# Mutating a nanobody against a Flavobacterium nucleotidyl transferase

The target was a polymerase nucleotidyl transferase domain-containing protein from Flavobacterium.

Target sequence: MEVNIINEIKTIAERYCDHSFFVFGSYITNGKTYGDIDILIIYKTIDHIEQIRRDFQKINSYEIFHLMFLSYEEEEEIKFIKKVEAVDISGNWQL

Starting nanobody, numbered sequentially rather than by an antibody scheme: EVQLVESGGGVVQPGGSLRLSCVASRILFDRSLMAWYRQTPGNQRDWLATISKEDKTSYADSVKGRFTVSRDNAKNTVYLQMNSLRPEDTALYYCRDYNRLYWGQGTLVTVSS

Predicted structure:
């Protein structure tokens, strides 16, 4: 697992303490990047979504990030974290 | 920009069926979690169903067993098959893309005699 990529994602997550950041998909199952890195963001307010996109675009890596956004209410209803066994990178999740 | 277009709404009697379609334009649809919501006047949108890029589905309790979500990645289309329709299913139905957080304009379903 690329330590620099995980640290870059954690650095972004620290800017949004009310939001939770997870990794899921092939990045988790294969232990290394074999395509897009799937990131799930549980957001509190929609106002930060575009800034989060810009922050990921600034990561100087040719990795492709596929961002997926759920509100807390949507995650409670859908339970996507459990379905895909997403890994909490931010440490902010309390469900 | 992703554009989402719902269609297939209409007027149907209780117990009837409808199939809704949602076509996504200008984005690779098969990489997104897609959902159906509905909204009645004066209320927030209610989640109904999701379908993942791996065709895994989830449903709200109010529609489980009556509604089926599916997708056709070649057509960038998500479907909602609605059976055993009831008057309380009368609503504006929306699809949603969780990558770009877009809503369509909605398609109206009216269930009445």
């Amino acid at each position: 697992m690329e330590v620099n990529i995980i640290n870059e994602i954690k650095t972004i997550a620290e800017r949004y303490c009310d939001h939770s950041f997870f990794v899921f998909g092939s990045y988790i199952t294969n232990g290394k990047t074999y395509g897009d890195i799937d990131i799930l963001i549980i957001y509190k307010t929609i106002d930060h979504i575009e800034q989060i996109r810009r922050d990921f675009q600034k990561i100087n890596s040719y990795e492709i990030f596929h961002l997926m956004f759920l509100s807390y209410e949507e995650e409670e209803e859908i339970k996507f974290i459990k379905k895909v066994e997403a890994v909490d990178i931010s440490g902010n999740w309390q469900l | 920009e992703v554009q989402l277009v719902e269609s297939g709404g209409g007027v149907v009697q209780p117990g009837g069926s409808l199939r809704l379609s949602c076509v996504a334009s200008r984005i690779l649809f098969d990489r997104s979690l897609m959902a159906w919501y509905r909204q009645t006047p004066g209320n927030q949108r209610d989640w109904l169903a999701t379908i993942s890029k791996e065709d895994k589905t989830s449903y709200a309790d109010s529609v489980k067993g009556r509604f089926t979500v599916s997708r056709d990645n070649a057509k960038n289309t998500v479907y909602l098959q609605m059976n055993s329709l009831r008057p309380e299913d009368t609503a504006l139905y929306y699809c949603r893309d969780y990558n770009r957080l877009y809503w369509g304009q909605g398609t109206l379903v009216t269930v009445s005699s």

All structures and mutational effects described here were predicted by computer, not measured.

## Lys56→Ile

Against the target, Lys56→Ile in CDR2 made for a far better predicted binder. The lysine had no stable partner, whereas isoleucine packed against Lys83 on a target helix. The backbone of neighbouring Thr57 also gained a hydrogen bond to Lys83, although the binder's Arg31 lost its backbone bond to target His66, and its Glu54 came near the similarly charged target Asp38.

A lysine's long hydrocarbon stem offers a greasy surface, so the gain probably came from covering it while removing a nearby positive charge. This design became the parent sequence.

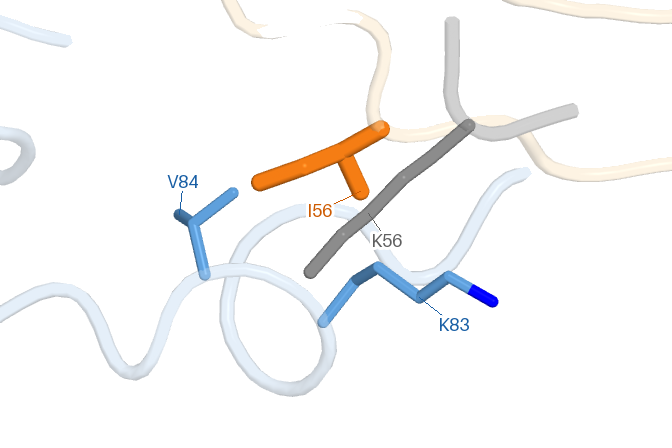
Lys56→Ile beside target Lys83 and Val84, with the old side chain in gray, the new one in orange and target residues in blue. Dashes in these pictures mark polar contacts in a single prediction; the text follows the consensus of the predictions, so the two can differ.

## Asn99→Met

With Asn99→Met in CDR3, predicted binding came out about equal to that of the parent sequence. Asparagine had hydrogen-bonded to the backbone of target Leu67. Methionine gave that up and lay against His66 and Met68 on the same strand, keeping the main-chain bond to target Arg53. The new packing seemed to offset the lost bond, and Asn99 stayed.

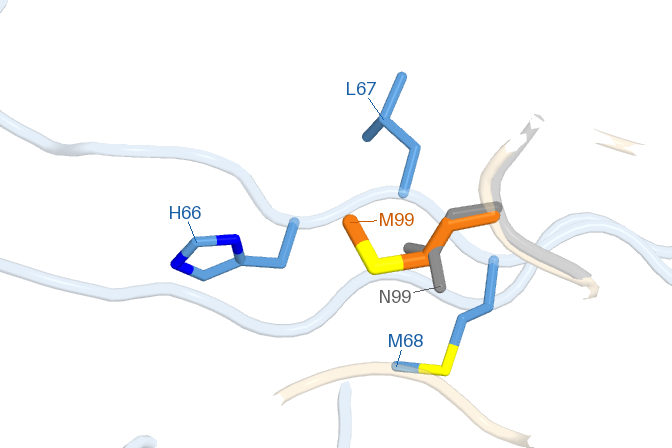
Asn99→Met with target His66, Leu67 and Met68.

## Ile56→Phe

Ile56→Phe weakened predicted binding. Where isoleucine had rested against target Lys83, the ring only grazed Lys83 and Val84. Arg31 recovered its backbone bond to target His66 and Glu54 moved away from target Asp38, but neither made up the difference. Hydrophobicity alone was evidently insufficient, and the compact, branched side chain probably fitted better.

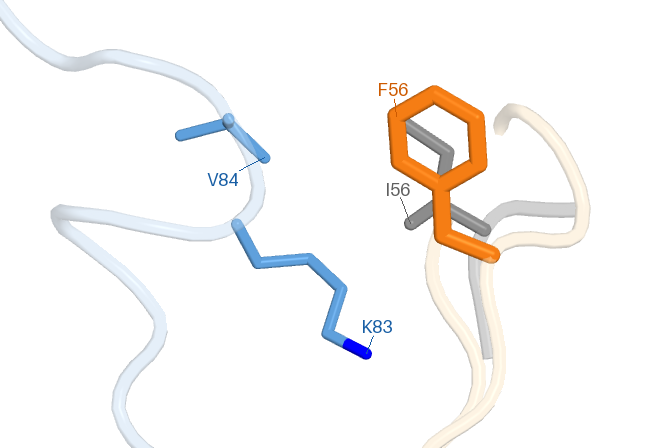
Ile56→Phe with target Lys83 and Val84.

## Leu101→Phe

Predicted binding by the Leu101→Phe variant trailed far behind that of the parent sequence. This CDR3 leucine had nestled among the target's Tyr43, Ile46, Ile49 and Phe69. The mutant could not be placed reliably on the target, so there were no new contacts to read, but a rigid ring may have been too bulky for that hydrophobic cluster.

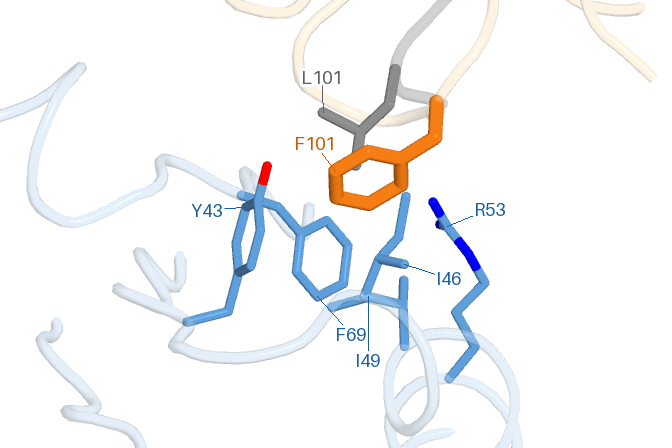
Leu101→Phe with target Tyr43, Ile46, Ile49, Arg53 and Phe69.

## Leu101→Asn

Leu101→Asn made for a worse predicted binder. Asparagine kept the contact with target Ile46 but lost Tyr43, Ile49 and Phe69, while the binder's Arg100 settled against target Arg53. Asparagine is shaped somewhat like leucine, but its polar amide was presumably a poor match for these nonpolar surroundings.

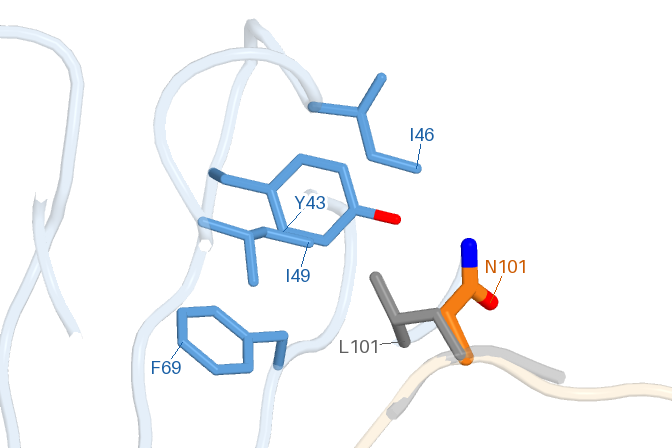
Leu101→Asn with target Tyr43, Ile46, Ile49 and Phe69.

## Ile56→Asn

With Ile56→Asn, modelled binding came out weaker than for the parent sequence. Asparagine found no lasting contact, and both the packing on target Lys83 and Thr57's backbone bond to it disappeared. Arg31 and Glu54 also reverted to their starting arrangement. The interface thus resembled the one with Lys56, supporting the idea that this position benefited from nonpolar packing.

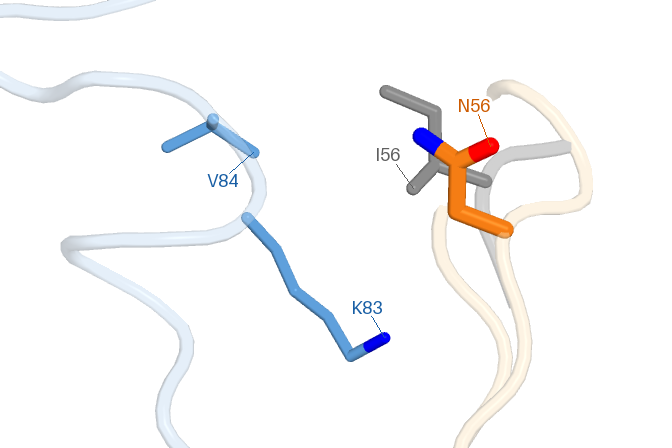
Ile56→Asn with target Lys83 and Val84.

## Ser58→Thr/Arg100→Leu

Ser58→Thr/Arg100→Leu weakened predicted binding. In CDR2, threonine brushed target Ile78 and Lys83 as lightly as serine had. In CDR3, leucine removed the positive charge that had sat near target Arg53, but hardly touched that residue. Relieving repulsion would ordinarily help, so the contacts did not explain the loss, and neither mutation could be singled out.

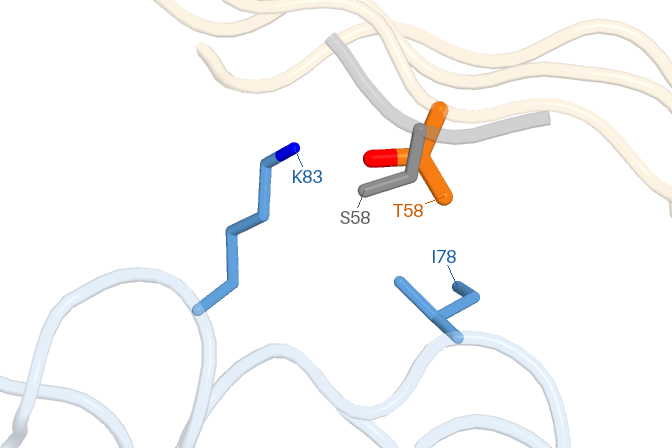
Ser58→Thr with target Ile78 and Lys83.

## Leu33→Pro/Tyr98→Arg

Computed binding by the Leu33→Pro/Tyr98→Arg variant fell far short of that of the parent sequence, and no dependable complex emerged. Leu33 in CDR1 had packed against target Met68 and Phe80. Tyr98 in CDR3 had covered target Leu70 and Ile78 and paired its backbone with that of Phe69. Proline could have distorted its loop, and arginine would have brought charge to a hydrophobic surface, but the two effects were inseparable.

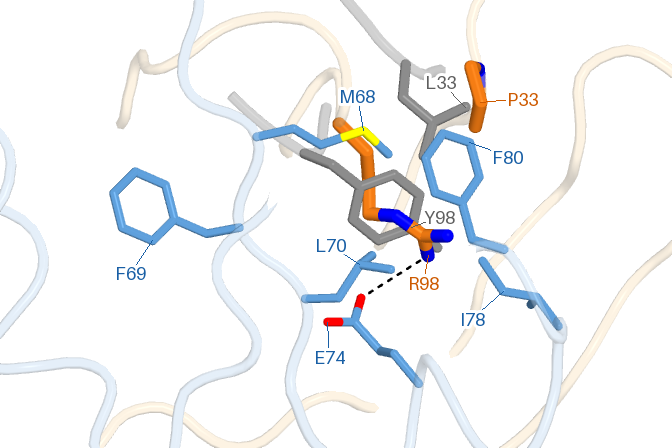
Leu33→Pro/Tyr98→Arg with target Met68, Phe69, Leu70, Glu74, Ile78 and Phe80.

## Arg31→Lys/Arg100→Lys

Arg31→Lys/Arg100→Lys made for an essentially unchanged binder in the prediction. In CDR1, Lys31 kept the salt bridge to target Asp36 and the packing on His66, trading a hydrogen bond to His66 for packing on Asp36. Lys100 still held a positive charge near target Arg53. Both mutations preserved charge, which plausibly explained the small effect, and neither was kept.

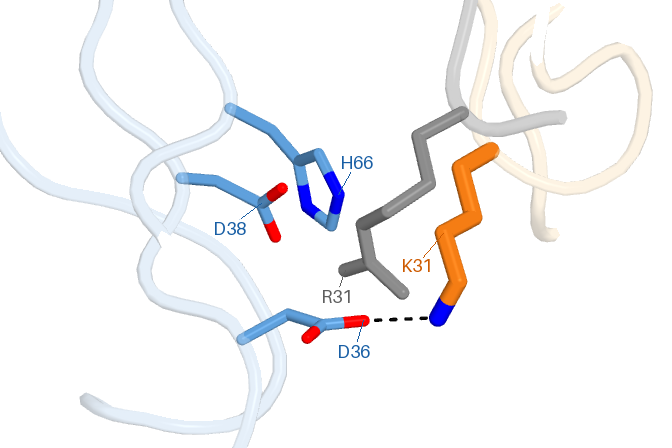
Arg31→Lys with target Asp36, Asp38 and His66.

## Arg100→Glu

With Arg100→Glu, predicted binding came out stronger than for the parent sequence. The binder's arginine had faced Arg53 on a target helix, placing like charges together, and glutamate formed a salt bridge with it instead. Turning repulsion into attraction was the likely source of the gain. The parent sequence now carried Ile56 and Glu100.

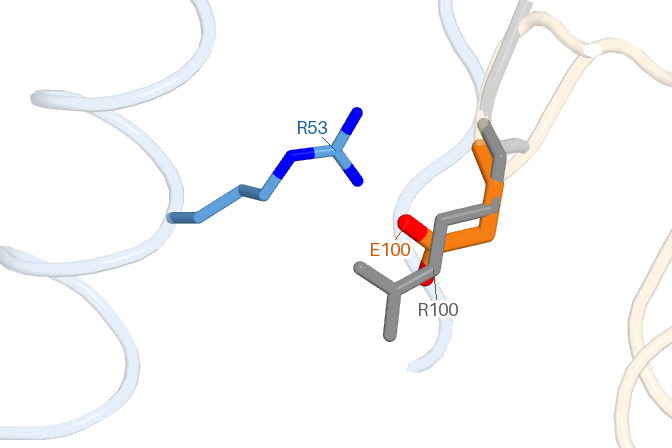
Arg100→Glu with target Arg53.

## Ile56→Phe/Glu100→Asp

Ile56→Phe/Glu100→Asp greatly weakened modelled binding. Aspartate still bridged to target Arg53, but phenylalanine again only skimmed target Lys83. The binder lost hydrogen bonds from Thr57 to Lys83 and from Lys53 to His66, despite gaining contacts from Arg31 to Asp36 and from Tyr98 to Glu74. Phe56 had been unfavorable alone in the earlier parent sequence and probably contributed here. Whether the shorter acid added to the loss remained unknown.

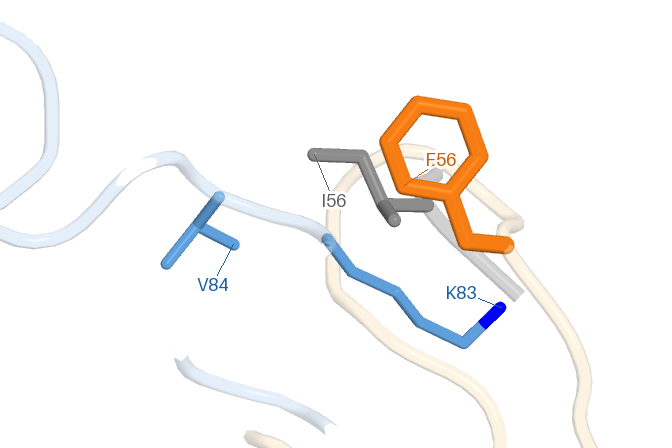
Ile56→Phe with target Lys83 and Val84.

## Thr50→Leu

Predicted binding by the Thr50→Leu variant resembled that of the parent sequence. This CDR2 threonine had packed on target Ile78. Leucine reached Phe80 as well, and the binder's framework Tyr37 gained a hydrogen bond to target Glu74. The position accommodated a larger nonpolar group, but the extra contacts brought no clear benefit, so Thr50 remained.

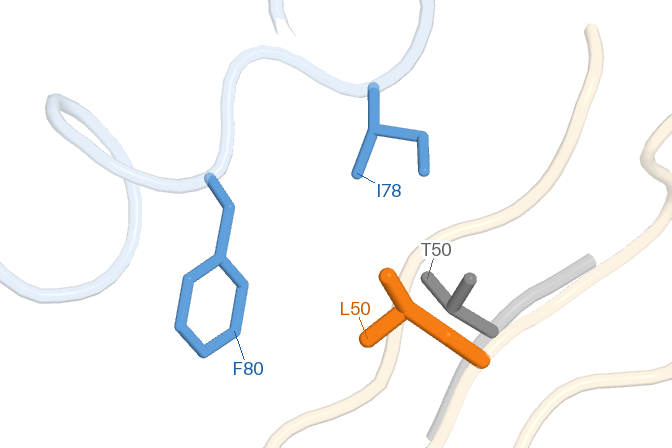
Thr50→Leu with target Ile78 and Phe80.

## Leu101→Gln

Leu101→Gln made for a far worse predicted binder. In this parent sequence, leucine had rested on target Ile46 and Phe69, and with glutamine the binding mode became uncertain. Taken with phenylalanine and asparagine, the result suggested that this site needed both nonpolar character and a size close to leucine's.

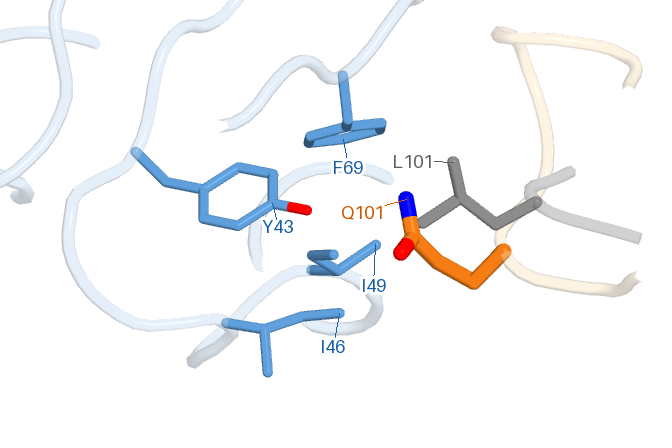
Leu101→Gln with target Tyr43, Ile46, Ile49 and Phe69.

## Tyr98→Ser

With Tyr98→Ser, computed binding came out far weaker than for the parent sequence, with no trustworthy placement on the target. Serine could in principle still make the backbone bond to target Phe69, but was too small to replace the ring across Leu70 and Ile78. That packing may have been what held CDR3 against the target strand.

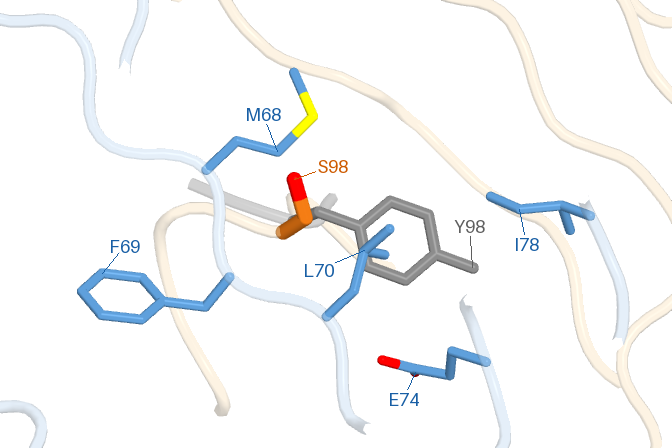
Tyr98→Ser with target Met68, Phe69, Leu70, Glu74 and Ile78.

## Tyr98→Trp

Tyr98→Trp also sharply weakened predicted binding and left the complex poorly defined. Keeping an aromatic ring was therefore not enough. The broader indole may not have fitted against target Leu70 and Ile78 while the backbone stayed paired with Phe69. With smaller and larger replacements both faring badly, the site appeared sensitive to shape.

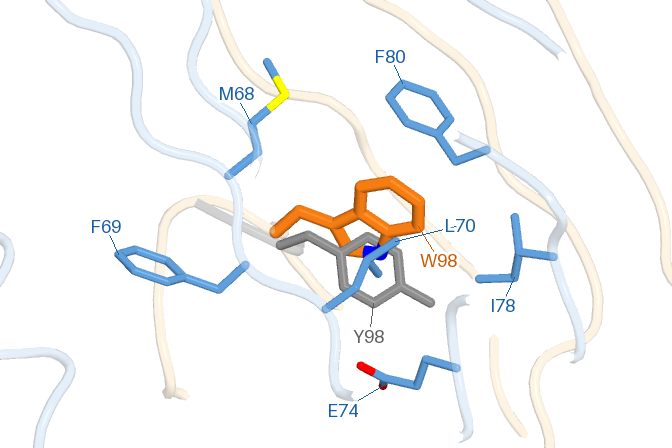
Tyr98→Trp with target Met68, Phe69, Leu70, Glu74, Ile78 and Phe80.

## Leu33→Phe

Modelled binding by the Leu33→Phe variant trailed that of the parent sequence. The ring retained target Met68 and Phe80 and reached Phe24 in a target loop, while the binder's Arg31, Tyr37 and Tyr98 gained contacts with Asp36, Glu74 and Met68, respectively. However, Thr50 came off target Ile78, and Lys53 lost its bond to target His66. The added bulk may have displaced CDR2, a reminder that more contacts need not mean a better fit.

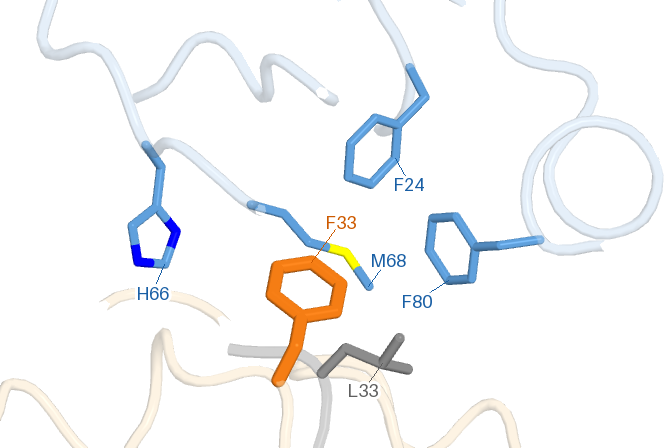
Leu33→Phe with target Phe24, His66, Met68 and Phe80.

## Lys53→Arg/Ser58→Gly

Lys53→Arg/Ser58→Gly, both in CDR2, made for a better predicted binder. The new arginine kept the salt bridge to target Asp38 but not the lysine's hydrogen bond to His66. Glycine only brushed target Lys83, losing serine's slight contact with Ile78. The binder's Ser32 gained packing on Met68, while Arg31 stopped packing on His66 and Thr57 lost its bond to Lys83.

Arginine can pair well with a carboxylate, and glycine may have let the loop settle, but the contacts offered no clear explanation and neither mutation was tried alone. Both were kept.

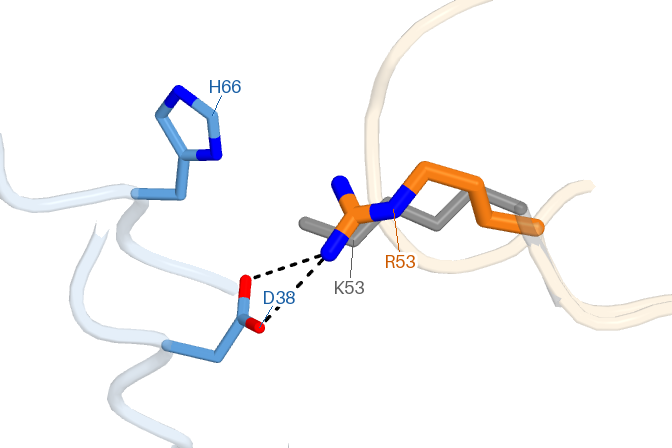
Lys53→Arg with target Asp38 and His66.

## Lys53→Arg/Lys56→Ile/Ser58→Gly/Arg100→Glu

The best design overall combined these mutations. It was predicted to bind far better than the starting nanobody, although its interface was modelled with only moderate confidence.

Final sequence: EVQLVESGGGVVQPGGSLRLSCVASRILFDRSLMAWYRQTPGNQRDWLATISREDITGYADSVKGRFTVSRDNAKNTVYLQMNSLRPEDTALYYCRDYNELYWGQGTLVTVSS

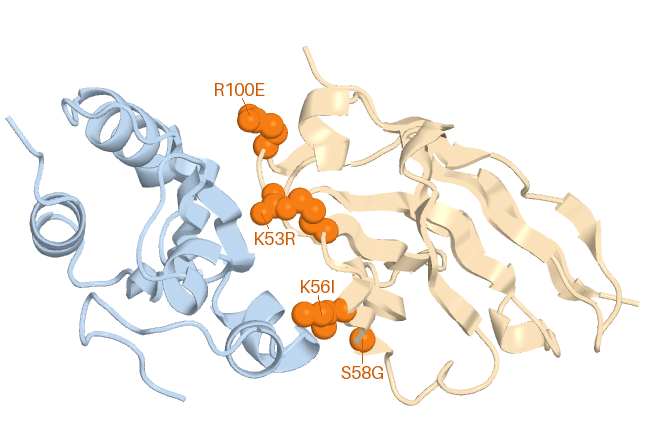
The final complex, with the target in pale blue, the binder in pale orange and the side chains that differ from the start as orange spheres.

## What the predictions favored against this target

The predictions favored closely fitted hydrophobic side chains at the centre of the interface. The binder's Tyr98 lay on target Met68, Leu70 and Ile78 and paired its backbone with Phe69, Leu101 packed on Phe69, and Leu33 covered Met68 and Phe80. Its Trp47 and Thr50 added packing on target Ile78, and Ser32 touched Phe24 and Met68. Leucine was tolerated at position 50, as was methionine in place of the hydrogen-bonding Asn99.

Around that core, they favored a branched nonpolar residue at binder position 56 against target Lys83, and complementary charges: glutamate at 100 opposite target Arg53, and a basic residue at 53 opposite target Asp38. The binder's Arg96, never varied, bridged to target Glu74. Arginine at 53 and glycine at 58 were supported only as a pair.

They disfavored larger aromatic rings at binder positions 33, 56, 98 and 101, polar side chains at 56 and 101, a small residue at 98, and a positive charge facing target Arg53.